Scientist: The target is a PEGA domain-containing protein from a Gemmatimonadota bacterium: MSLRRSIKTAALLGIALLAGCGSKQKVSVRTDPIGAEVYMQRRGELEINAKVKGIPGRITANAFEEDFRLIGNAPVEYEFDLSEKDVGIDTPEGSGNIVRHYKEGTIRVERAGYESVVRPVYFSGGTVSLTITLVPLSED

The starting design is an antibody Fv: VH: QVQLVQSGSELKKPGASVKVSCKASEYTFTDYFINWVKQAPGQGFEWMGWIYPKLEVTTYAQGFTGRFVFSLDTSVSTAYLQISSLKAEDTATYYCANDFFGPSDYWGQGTTVTVSS VL: DVVMTQTPPSLPVNPGEPASISCRSSQSVPNNFFFGSLHWYLQKPGQSPQLLIYKASDRASGVPDRFSGSGSGTDFTLKISWVEAEDVGVYFCSQYRALRTTFGGGTKLEIK

Modelled complex:
Amino acid sequence: MSLRRSIKTAALLGIALLAGCGSKQKVSVRTDPIGAEVYMQRRGELEINAKVKGIPGRITANAFEEDFRLIGNAPVEYEFDLSEKDVGIDTPEGSGNIVRHYKEGTIRVERAGYESVVRPVYFSGGTVSLTITLVPLSED
Amino acid sequence: QVQLVQSGSELKKPGASVKVSCKASEYTFTDYFINWVKQAPGQGFEWMGWIYPKLEVTTYAQGFTGRFVFSLDTSVSTAYLQISSLKAEDTATYYCANDFFGPSDYWGQGTTVTVSS
Amino acid sequence: DVVMTQTPPSLPVNPGEPASISCRSSQSVPNNFFFGSLHWYLQKPGQSPQLLIYKASDRASGVPDRFSGSGSGTDFTLKISWVEAEDVGVYFCSQYRALRTTFGGGTKLEIK
Repeated sequence: MSLRRSIKTAALLGIALLAGCGSKQKVSVRTDPIGAEVYMQRRGELEINAKVKGIPGRITANAFEEDFRLIGNAPVEYEFDLSEKDVGIDTPEGSGNIVRHYKEGTIRVERAGYESVVRPVYFSGGTVSLTITLVPLSED
Repeated sequence: QVQLVQSGSELKKPGASVKVSCKASEYTFTDYFINWVKQAPGQGFEWMGWIYPKLEVTTYAQGFTGRFVFSLDTSVSTAYLQISSLKAEDTATYYCANDFFGPSDYWGQGTTVTVSS
Repeated sequence: DVVMTQTPPSLPVNPGEPASISCRSSQSVPNNFFFGSLHWYLQKPGQSPQLLIYKASDRASGVPDRFSGSGSGTDFTLKISWVEAEDVGVYFCSQYRALRTTFGGGTKLEIK
């Protein structure tokens, strides 16, 4: 039996468009030497918008985090919306959607033969820029 | 019938790592949260958090925000719990369980991790 | 966080007798599926937990009518109309709220 459900994501997109002006984040990472793999993990808060048995409601849930994802090889720029409305859910009990609100993240930089670098980043819109000098691993 | 099948029990030394798998079948993997739950010997349950495959986002309970990592391989409908820098206090049976804004309907059979010298 | 207080911690009972287990939440439970729900589980010896009751009073698939849940607000009860030998194990209440789960301490049901 399939448990898949179809979802409509209407009205709130209009609200997000109005509230979304100036709500983009860009992360720029440069390394020396160039070409290091750059991974990013984003973290934030979930907002759930739901209608259960005809009664609408909204919950701001606790913090969430994503897996680290490769965003490219340095130099790299990665741009995303600070708020992302996701495909919602429709069930016999009700319907709803999830909105991710990104607040902060972690950059991890890796290159064979070099020590990994981990740096926190905070999202407030605009551009966050990192310049990282990699340290070679000791060879014996 | 919905199934969550976990990897086999493991004996580990302190400081090692372990990766527990939880393979889902007979339902759309991305539609459901996968929760991880710890049950230490002779104790009740501690909710460790969840991963949501549709969005690939996680939430960790307080106390499980460091050495514990949830991950996915959606191509094989499998969730993973990785525990690094294992300590004796990590000795427990770990369960995966699915849910969708409600009760955990289906639980894996449990994976016992024993950490001893 | 929500605190779930479950009583009694141990419940010896003769076969055929009724049993009652209490669960109290530190916060009111609305019992809707997005905003907070009270559930009951049974873990039989050597097994993983199985869902018995969800949203305080709804029986999960395959659960006999002798199991019933009741309550509202902060006080909830699981009742077994008559206990059978297969009912031995540890019963847990839990609350799902704001994407987080909290478990009660458990009630070990034993045959006298």

How does it sit?

Colleague: Every structure and binding effect here is computed, not measured. Numbering is sequential along each chain; HC and LC mark the antibody's heavy and light chains, and unprefixed residues are the target's.

The Fv lies against the target's strands. HC CDR2 hydrogen-bonds to the backbone of Ala63 and Glu65, while HC Phe100 and HC Phe101 meet Ile89. Three LC CDR1 phenylalanines cover a patch including Val52 and Ile59.

Scientist: Does the LC Phe34Arg + LC Leu99Phe mutant retain less affinity than the starting design?

Colleague: Yes, it is predicted to retain far less. Originally LC Phe34 rests on Ala50 and Val52, and LC Leu99 on Ile48 and Ala61. The mutant cannot be placed reliably. Charge or extra bulk may suit these nonpolar patches poorly.

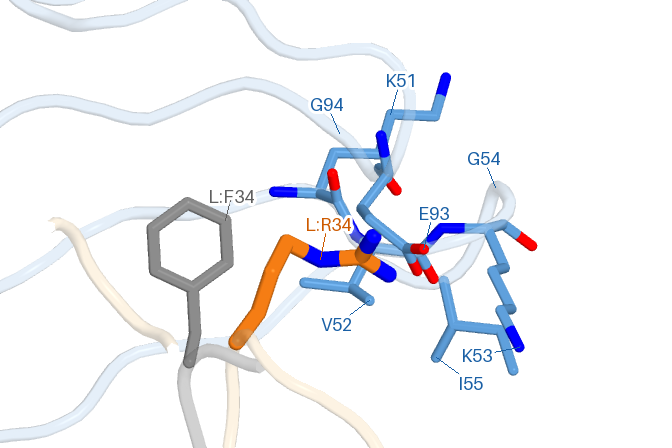
LC Phe34Arg overlaid on the earlier pose near Val52 and Lys53, with the old side chain gray, the new orange and target residues blue. Here and below, any dashes link polar atoms that lie close in one sampled model; the text follows the consensus of the predictions, so the two can differ.

Scientist: Is HC Phe100Thr a tighter or a looser binder?

Colleague: Tighter, by prediction, and it becomes the working design. Threonine gives up the ring's contacts with Ile89 and Thr91, but the pose shifts, bringing LC Phe34 against Thr91 and Gly94. The smaller side chain may allow better seating overall.

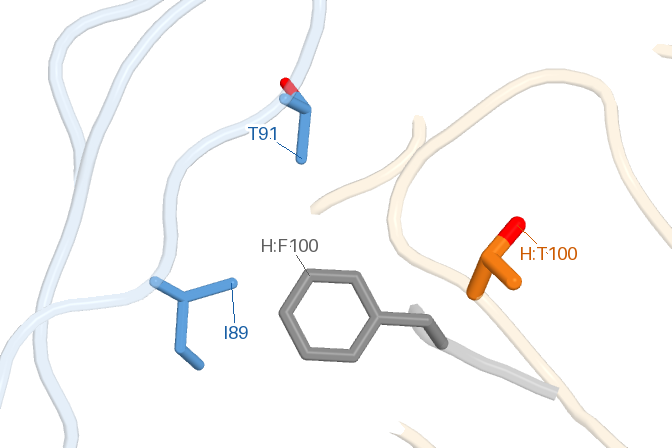
HC Phe100Thr beside Ile89 and Thr91.

Scientist: Does HC Glu56Gly + HC Thr58Ser gain or lose affinity?

Colleague: Neither; computed affinity is roughly conserved, and the pair is not kept. HC Glu56 only grazes the target, as does glycine. Serine preserves the backbone-to-backbone hydrogen bond with Glu65, though a second bond disappears.

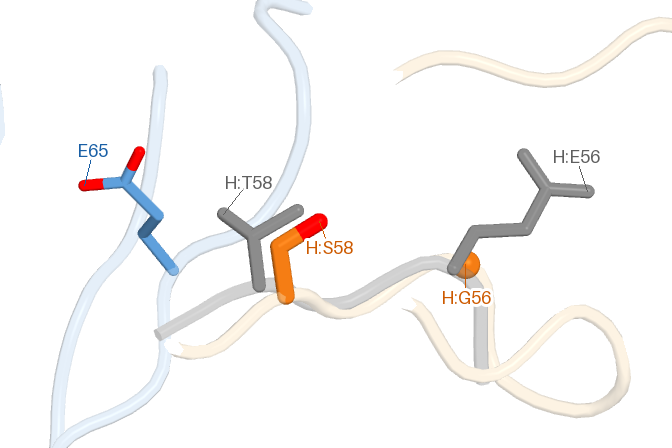
HC Glu56Gly + HC Thr58Ser near Glu65.

Scientist: Does HC Asp31Gln + HC Tyr52Phe + HC Thr58Ser sacrifice binding strength?

Colleague: No, predicted strength improves, and all three carry forward. HC position 31 has no stable contact either way, HC position 52 eases off Ile98, and serine keeps the Glu65 backbone bond. LC Phe33 gains Pro92 while LC Arg100 loses Asn62. These contacts single out no cause.

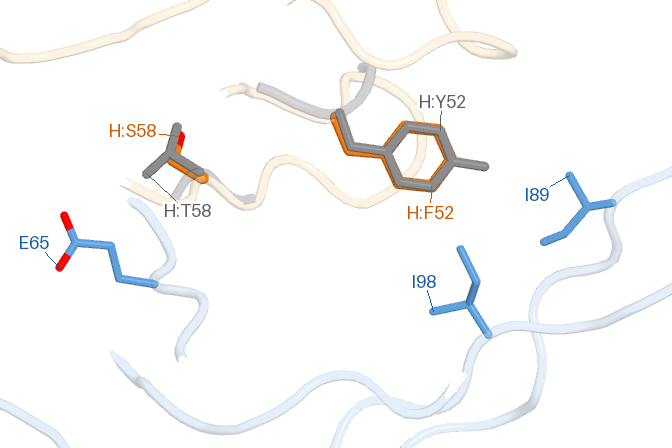
HC Tyr52Phe + HC Thr58Ser with Glu65, Ile89 and Ile98.

Scientist: Does HC Pro103Ser retain less affinity than this working design?

Colleague: Yes, less in the model. A faint contact with Pro92 vanishes and the pose moves, parting HC Phe101 from Thr91 and LC Phe33 from Pro92. Proline restricts the backbone, so it may hold HC CDR3 in shape.

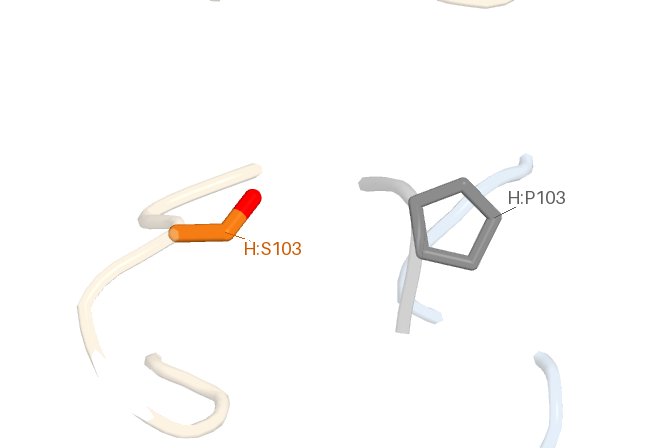
HC Pro103Ser, with no target residue close enough to draw.

Scientist: Is HC Pro103Ser + LC Phe33Pro tighter or looser?

Colleague: Far looser, as modelled. Serine again lacks contact. LC Phe33 lies against Thr91, Pro92 and Glu93, with a backbone hydrogen bond to Glu93; proline keeps only the Glu93 packing. In this background, it appears to deepen the serine's cost.

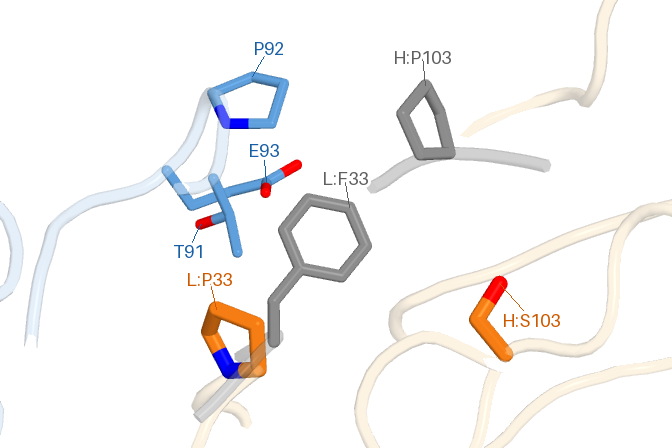
HC Pro103Ser + LC Phe33Pro with Thr91, Pro92 and Glu93.

Scientist: Explain whether LC Tyr96Phe gains or loses affinity.

Colleague: Neither; expected affinity is about the same, and tyrosine stays. Neither ring steadily engages the target, so the hydroxyl seems dispensable.

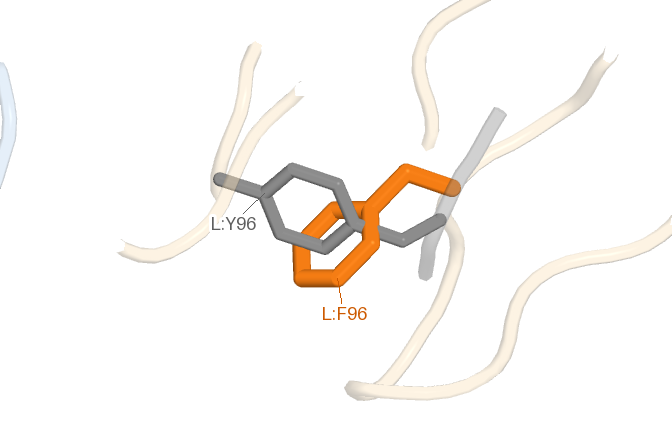
LC Tyr96Phe, with no target residue within drawing range.

Scientist: Does HC Lys54Gln + HC Pro103Ser sacrifice strength?

Colleague: Yes, predicted strength falls. Lysine leans on Val87, which glutamine merely brushes. The Thr91 and Pro92 contacts go as they do with serine alone, so that mutation could account for the loss.

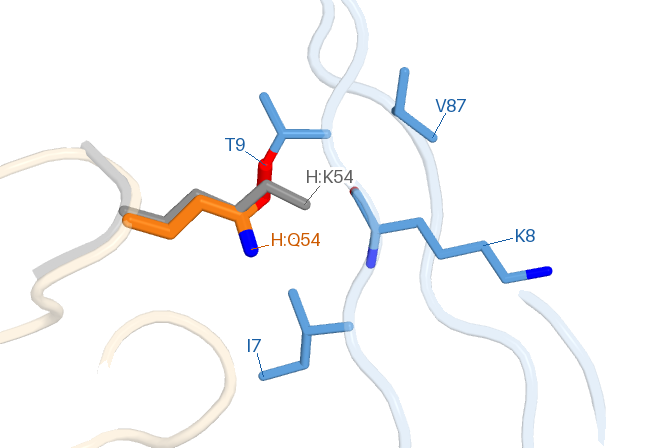
HC Lys54Gln near Val87, Ile7, Lys8 and Thr9.

Scientist: Does LC Phe33Ile + LC Leu99Gly retain less affinity?

Colleague: Yes, far less by computation. Isoleucine leaves the Thr91 to Glu93 stretch and only skims Val52, while glycine has no side chain to cover Ile48 and Ala61. New HC hydrogen bonds to Gly88 and Asp90 apparently cannot compensate.

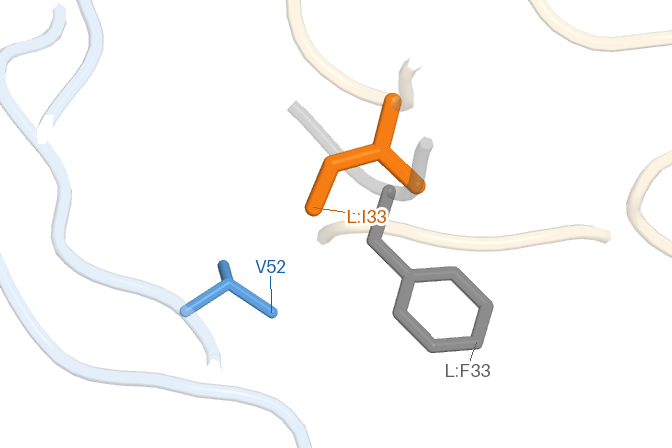
LC Phe33Ile beside Val52.

Scientist: Is LC Asn32Gln + LC Phe33Tyr + LC Phe35Leu tighter or looser?

Colleague: Much looser, the prediction says. Glutamine loses Val52, and tyrosine loses Thr91 and the Glu93 hydrogen bond. LC Phe35 spans Ile48, Ala50, Val52 and Gly57 through Ile59, whereas leucine reaches only Ile59. Reduced nonpolar coverage is a plausible cause.

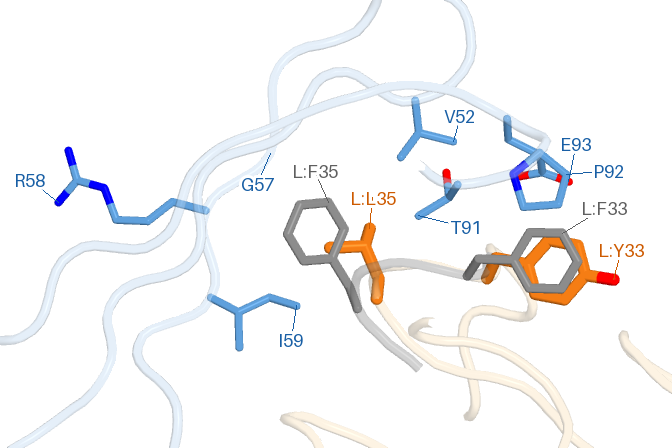
LC Phe33Tyr + LC Phe35Leu with Val52, Ile59, Pro92 and Glu93.

Scientist: Does HC Leu55Gln + HC Ser58Leu gain or lose affinity?

Colleague: It loses a great deal of predicted affinity, and no trustworthy pose emerges. In the working design, HC Leu55 lies along Arg100 and HC Ser58 pairs with the Glu65 backbone. Polarity at the first site or bulk at the second may disturb that fit.

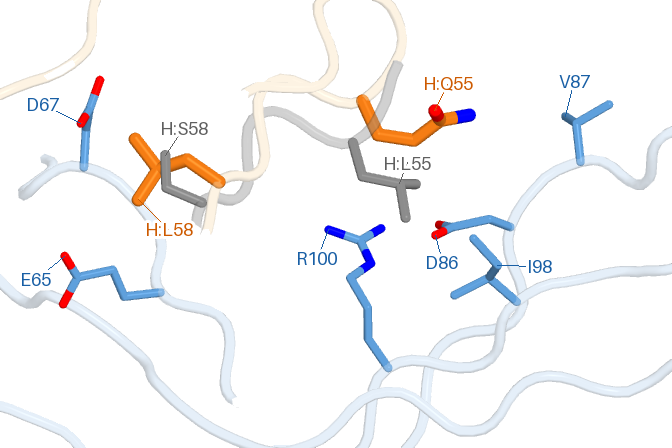
HC Leu55Gln + HC Ser58Leu near Glu65, Ile98 and Arg100.

Scientist: Does LC Phe33Tyr + LC Phe35Ser + LC Leu99Ile sacrifice strength?

Colleague: Yes, modelled strength drops sharply. Tyrosine moves to Val52 and Lys53, isoleucine trades Ala61 for Asn62, and serine keeps none of LC Phe35's broad packing. A small polar residue probably covers that patch badly, though its effect is not isolated.

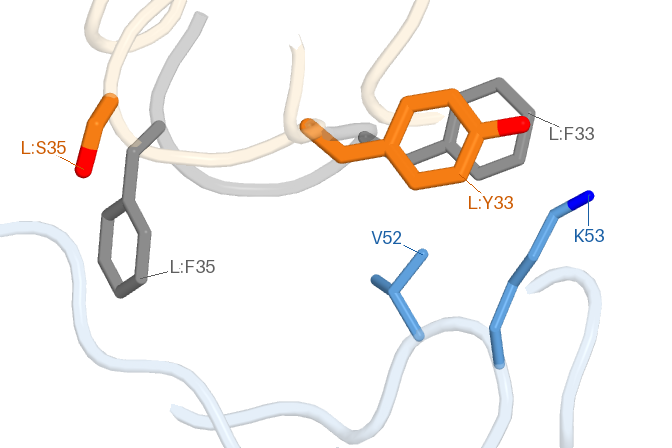
LC Phe33Tyr + LC Phe35Ser with Val52 and Lys53.

Scientist: Does HC Val57Arg retain less affinity?

Colleague: Yes, it is expected to retain far less. Valine sits against Phe64, while the mutant has no dependable placement. A long, charged side chain likely fits poorly where a compact hydrophobic one meets that ring.

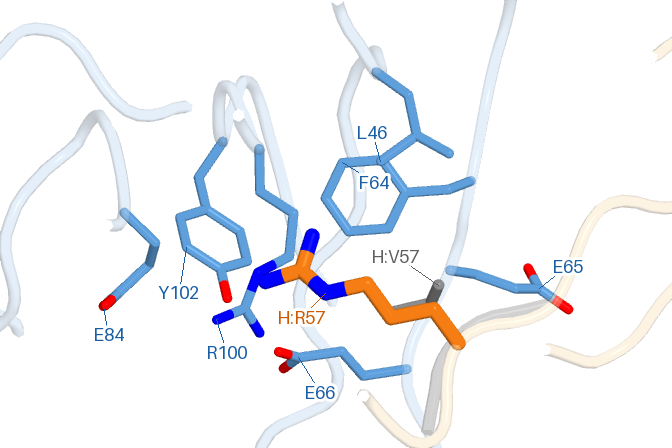
HC Val57Arg overlaid on the earlier pose near Leu46, Phe64 and Arg100.

Scientist: Is HC Asp99Trp + LC Phe33Pro tighter or looser?

Colleague: Tighter in the prediction, and both join the working design. Neither residue at HC position 99 holds a target contact, and proline leaves the Thr91 to Glu93 stretch to graze Ile55 and Gly57. The pose shifts: HC Tyr27 and HC Gln31 hydrogen-bond to the Asp90 backbone, and HC Tyr27 meets Pro92. The benefit seems indirect, and since LC Phe33Pro fares badly alongside HC Pro103Ser, context probably matters.

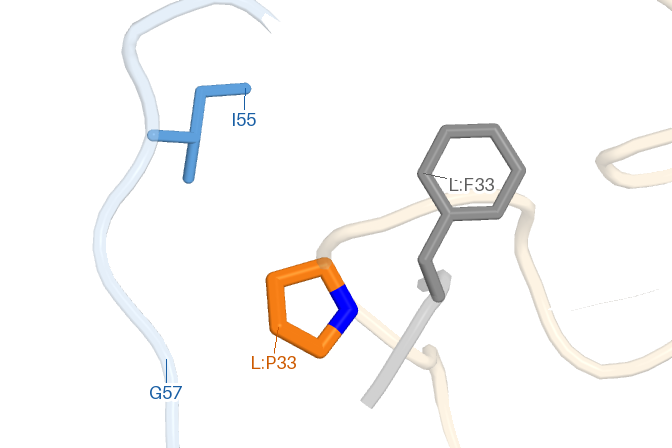
LC Phe33Pro near Ile55 and Gly57.

Scientist: On this working design, does HC Pro103Ser gain or lose affinity?

Colleague: It loses computed affinity. Serine brushes Glu93 and HC Ser104 gains a hydrogen bond there, but packing rearranges elsewhere, with HC Phe33 losing Ile48. The proline has no lasting target contact here, which again suggests a role in loop shape.

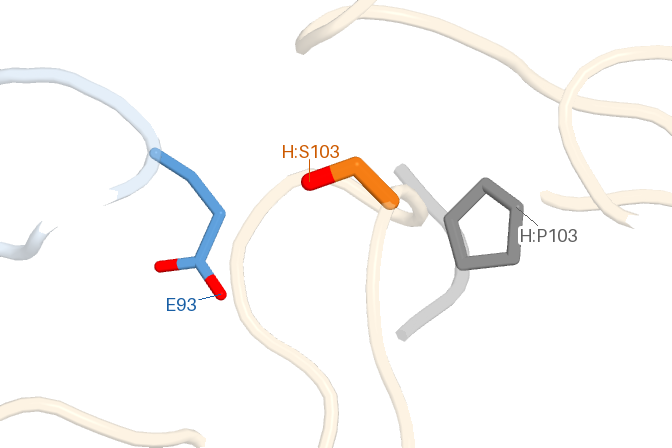
HC Pro103Ser beside Glu93.

Scientist: Does HC Thr59Arg + LC Pro33Leu sacrifice strength?

Colleague: No, predicted strength is roughly preserved, though neither is kept. Arginine replaces the Ala63 backbone hydrogen bond with glancing contacts, and leucine drifts off the target. HC Glu56 no longer sits near the like-charged Asp67, which may offset those losses.

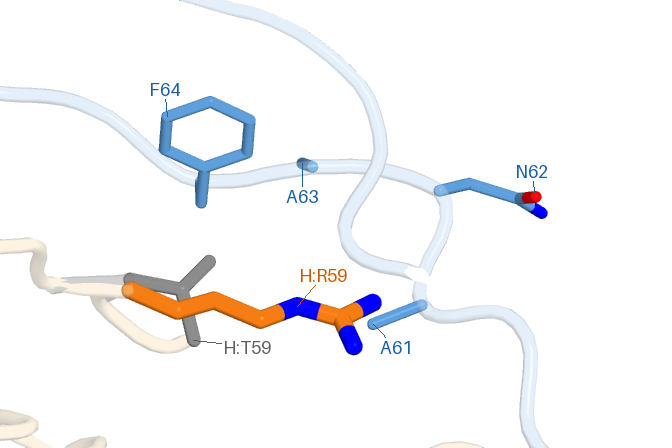
HC Thr59Arg along Ala61 through Phe64.

Scientist: Does HC Tyr32Met + LC Phe35Ile retain less affinity?

Colleague: Yes, it is modelled to retain less. Methionine loses tyrosine's Thr91 packing and Glu93 hydrogen bond. Isoleucine meets Ile59 instead of Val52, Lys53 and Glu93, and the shifted pose takes HC Tyr27 off Asp90 and Pro92. Either missing ring could be responsible.

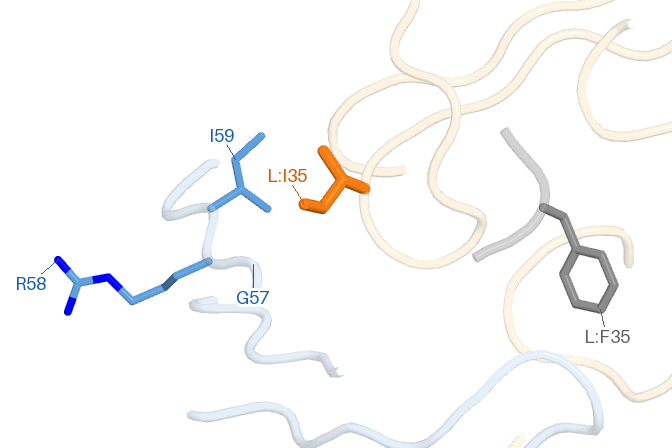
LC Phe35Ile near Gly57, Arg58 and Ile59.

Scientist: Which design is best overall?

Colleague: The one carrying HC Asp31Gln + HC Tyr52Phe + HC Thr58Ser + HC Asp99Trp + HC Phe100Thr + LC Phe33Pro. It has a confidently modelled interface and is predicted to bind far better than the start.

Its sequence is: VH: QVQLVQSGSELKKPGASVKVSCKASEYTFTQYFINWVKQAPGQGFEWMGWIFPKLEVSTYAQGFTGRFVFSLDTSVSTAYLQISSLKAEDTATYYCANWTFGPSDYWGQGTTVTVSS VL: DVVMTQTPPSLPVNPGEPASISCRSSQSVPNNPFFGSLHWYLQKPGQSPQLLIYKASDRASGVPDRFSGSGSGTDFTLKISWVEAEDVGVYFCSQYRALRTTFGGGTKLEIK

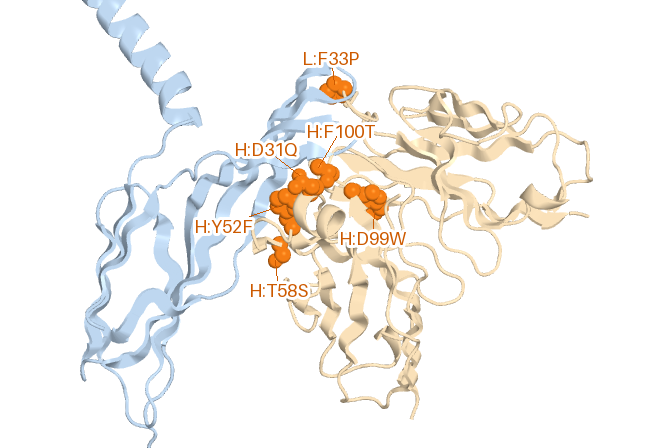
The final complex, with the target pale blue, the binder pale orange and changed side chains as orange spheres.

Scientist: What does this target want from a binder?

Colleague: The predictions favor hydrophobic cover for its strands: compact HC Val57 on Phe64, aliphatic LC Leu99 on Ile48 and Ala61, and aromatic HC Phe101, LC Phe34 and LC Phe35 around Val52. HC Phe33, HC Trp50, HC Phe52 and HC Leu55 together cover Leu46 and Ile98.

Hydrogen bonds to the target's backbone complete the fit, notably from small HC Ser58 to Glu65 and from HC Tyr27 and HC Gln31 to Asp90, while HC Tyr32 bonds to Glu93. The predictions also favor threonine over phenylalanine at HC position 100 and proline over serine at HC position 103, although neither favored residue steadily touches the target.

They argue against arginine at HC position 57. Less certainly, because those mutations come in combinations, they also argue against removing the rings at LC positions 34 and 35 or replacing LC Leu99.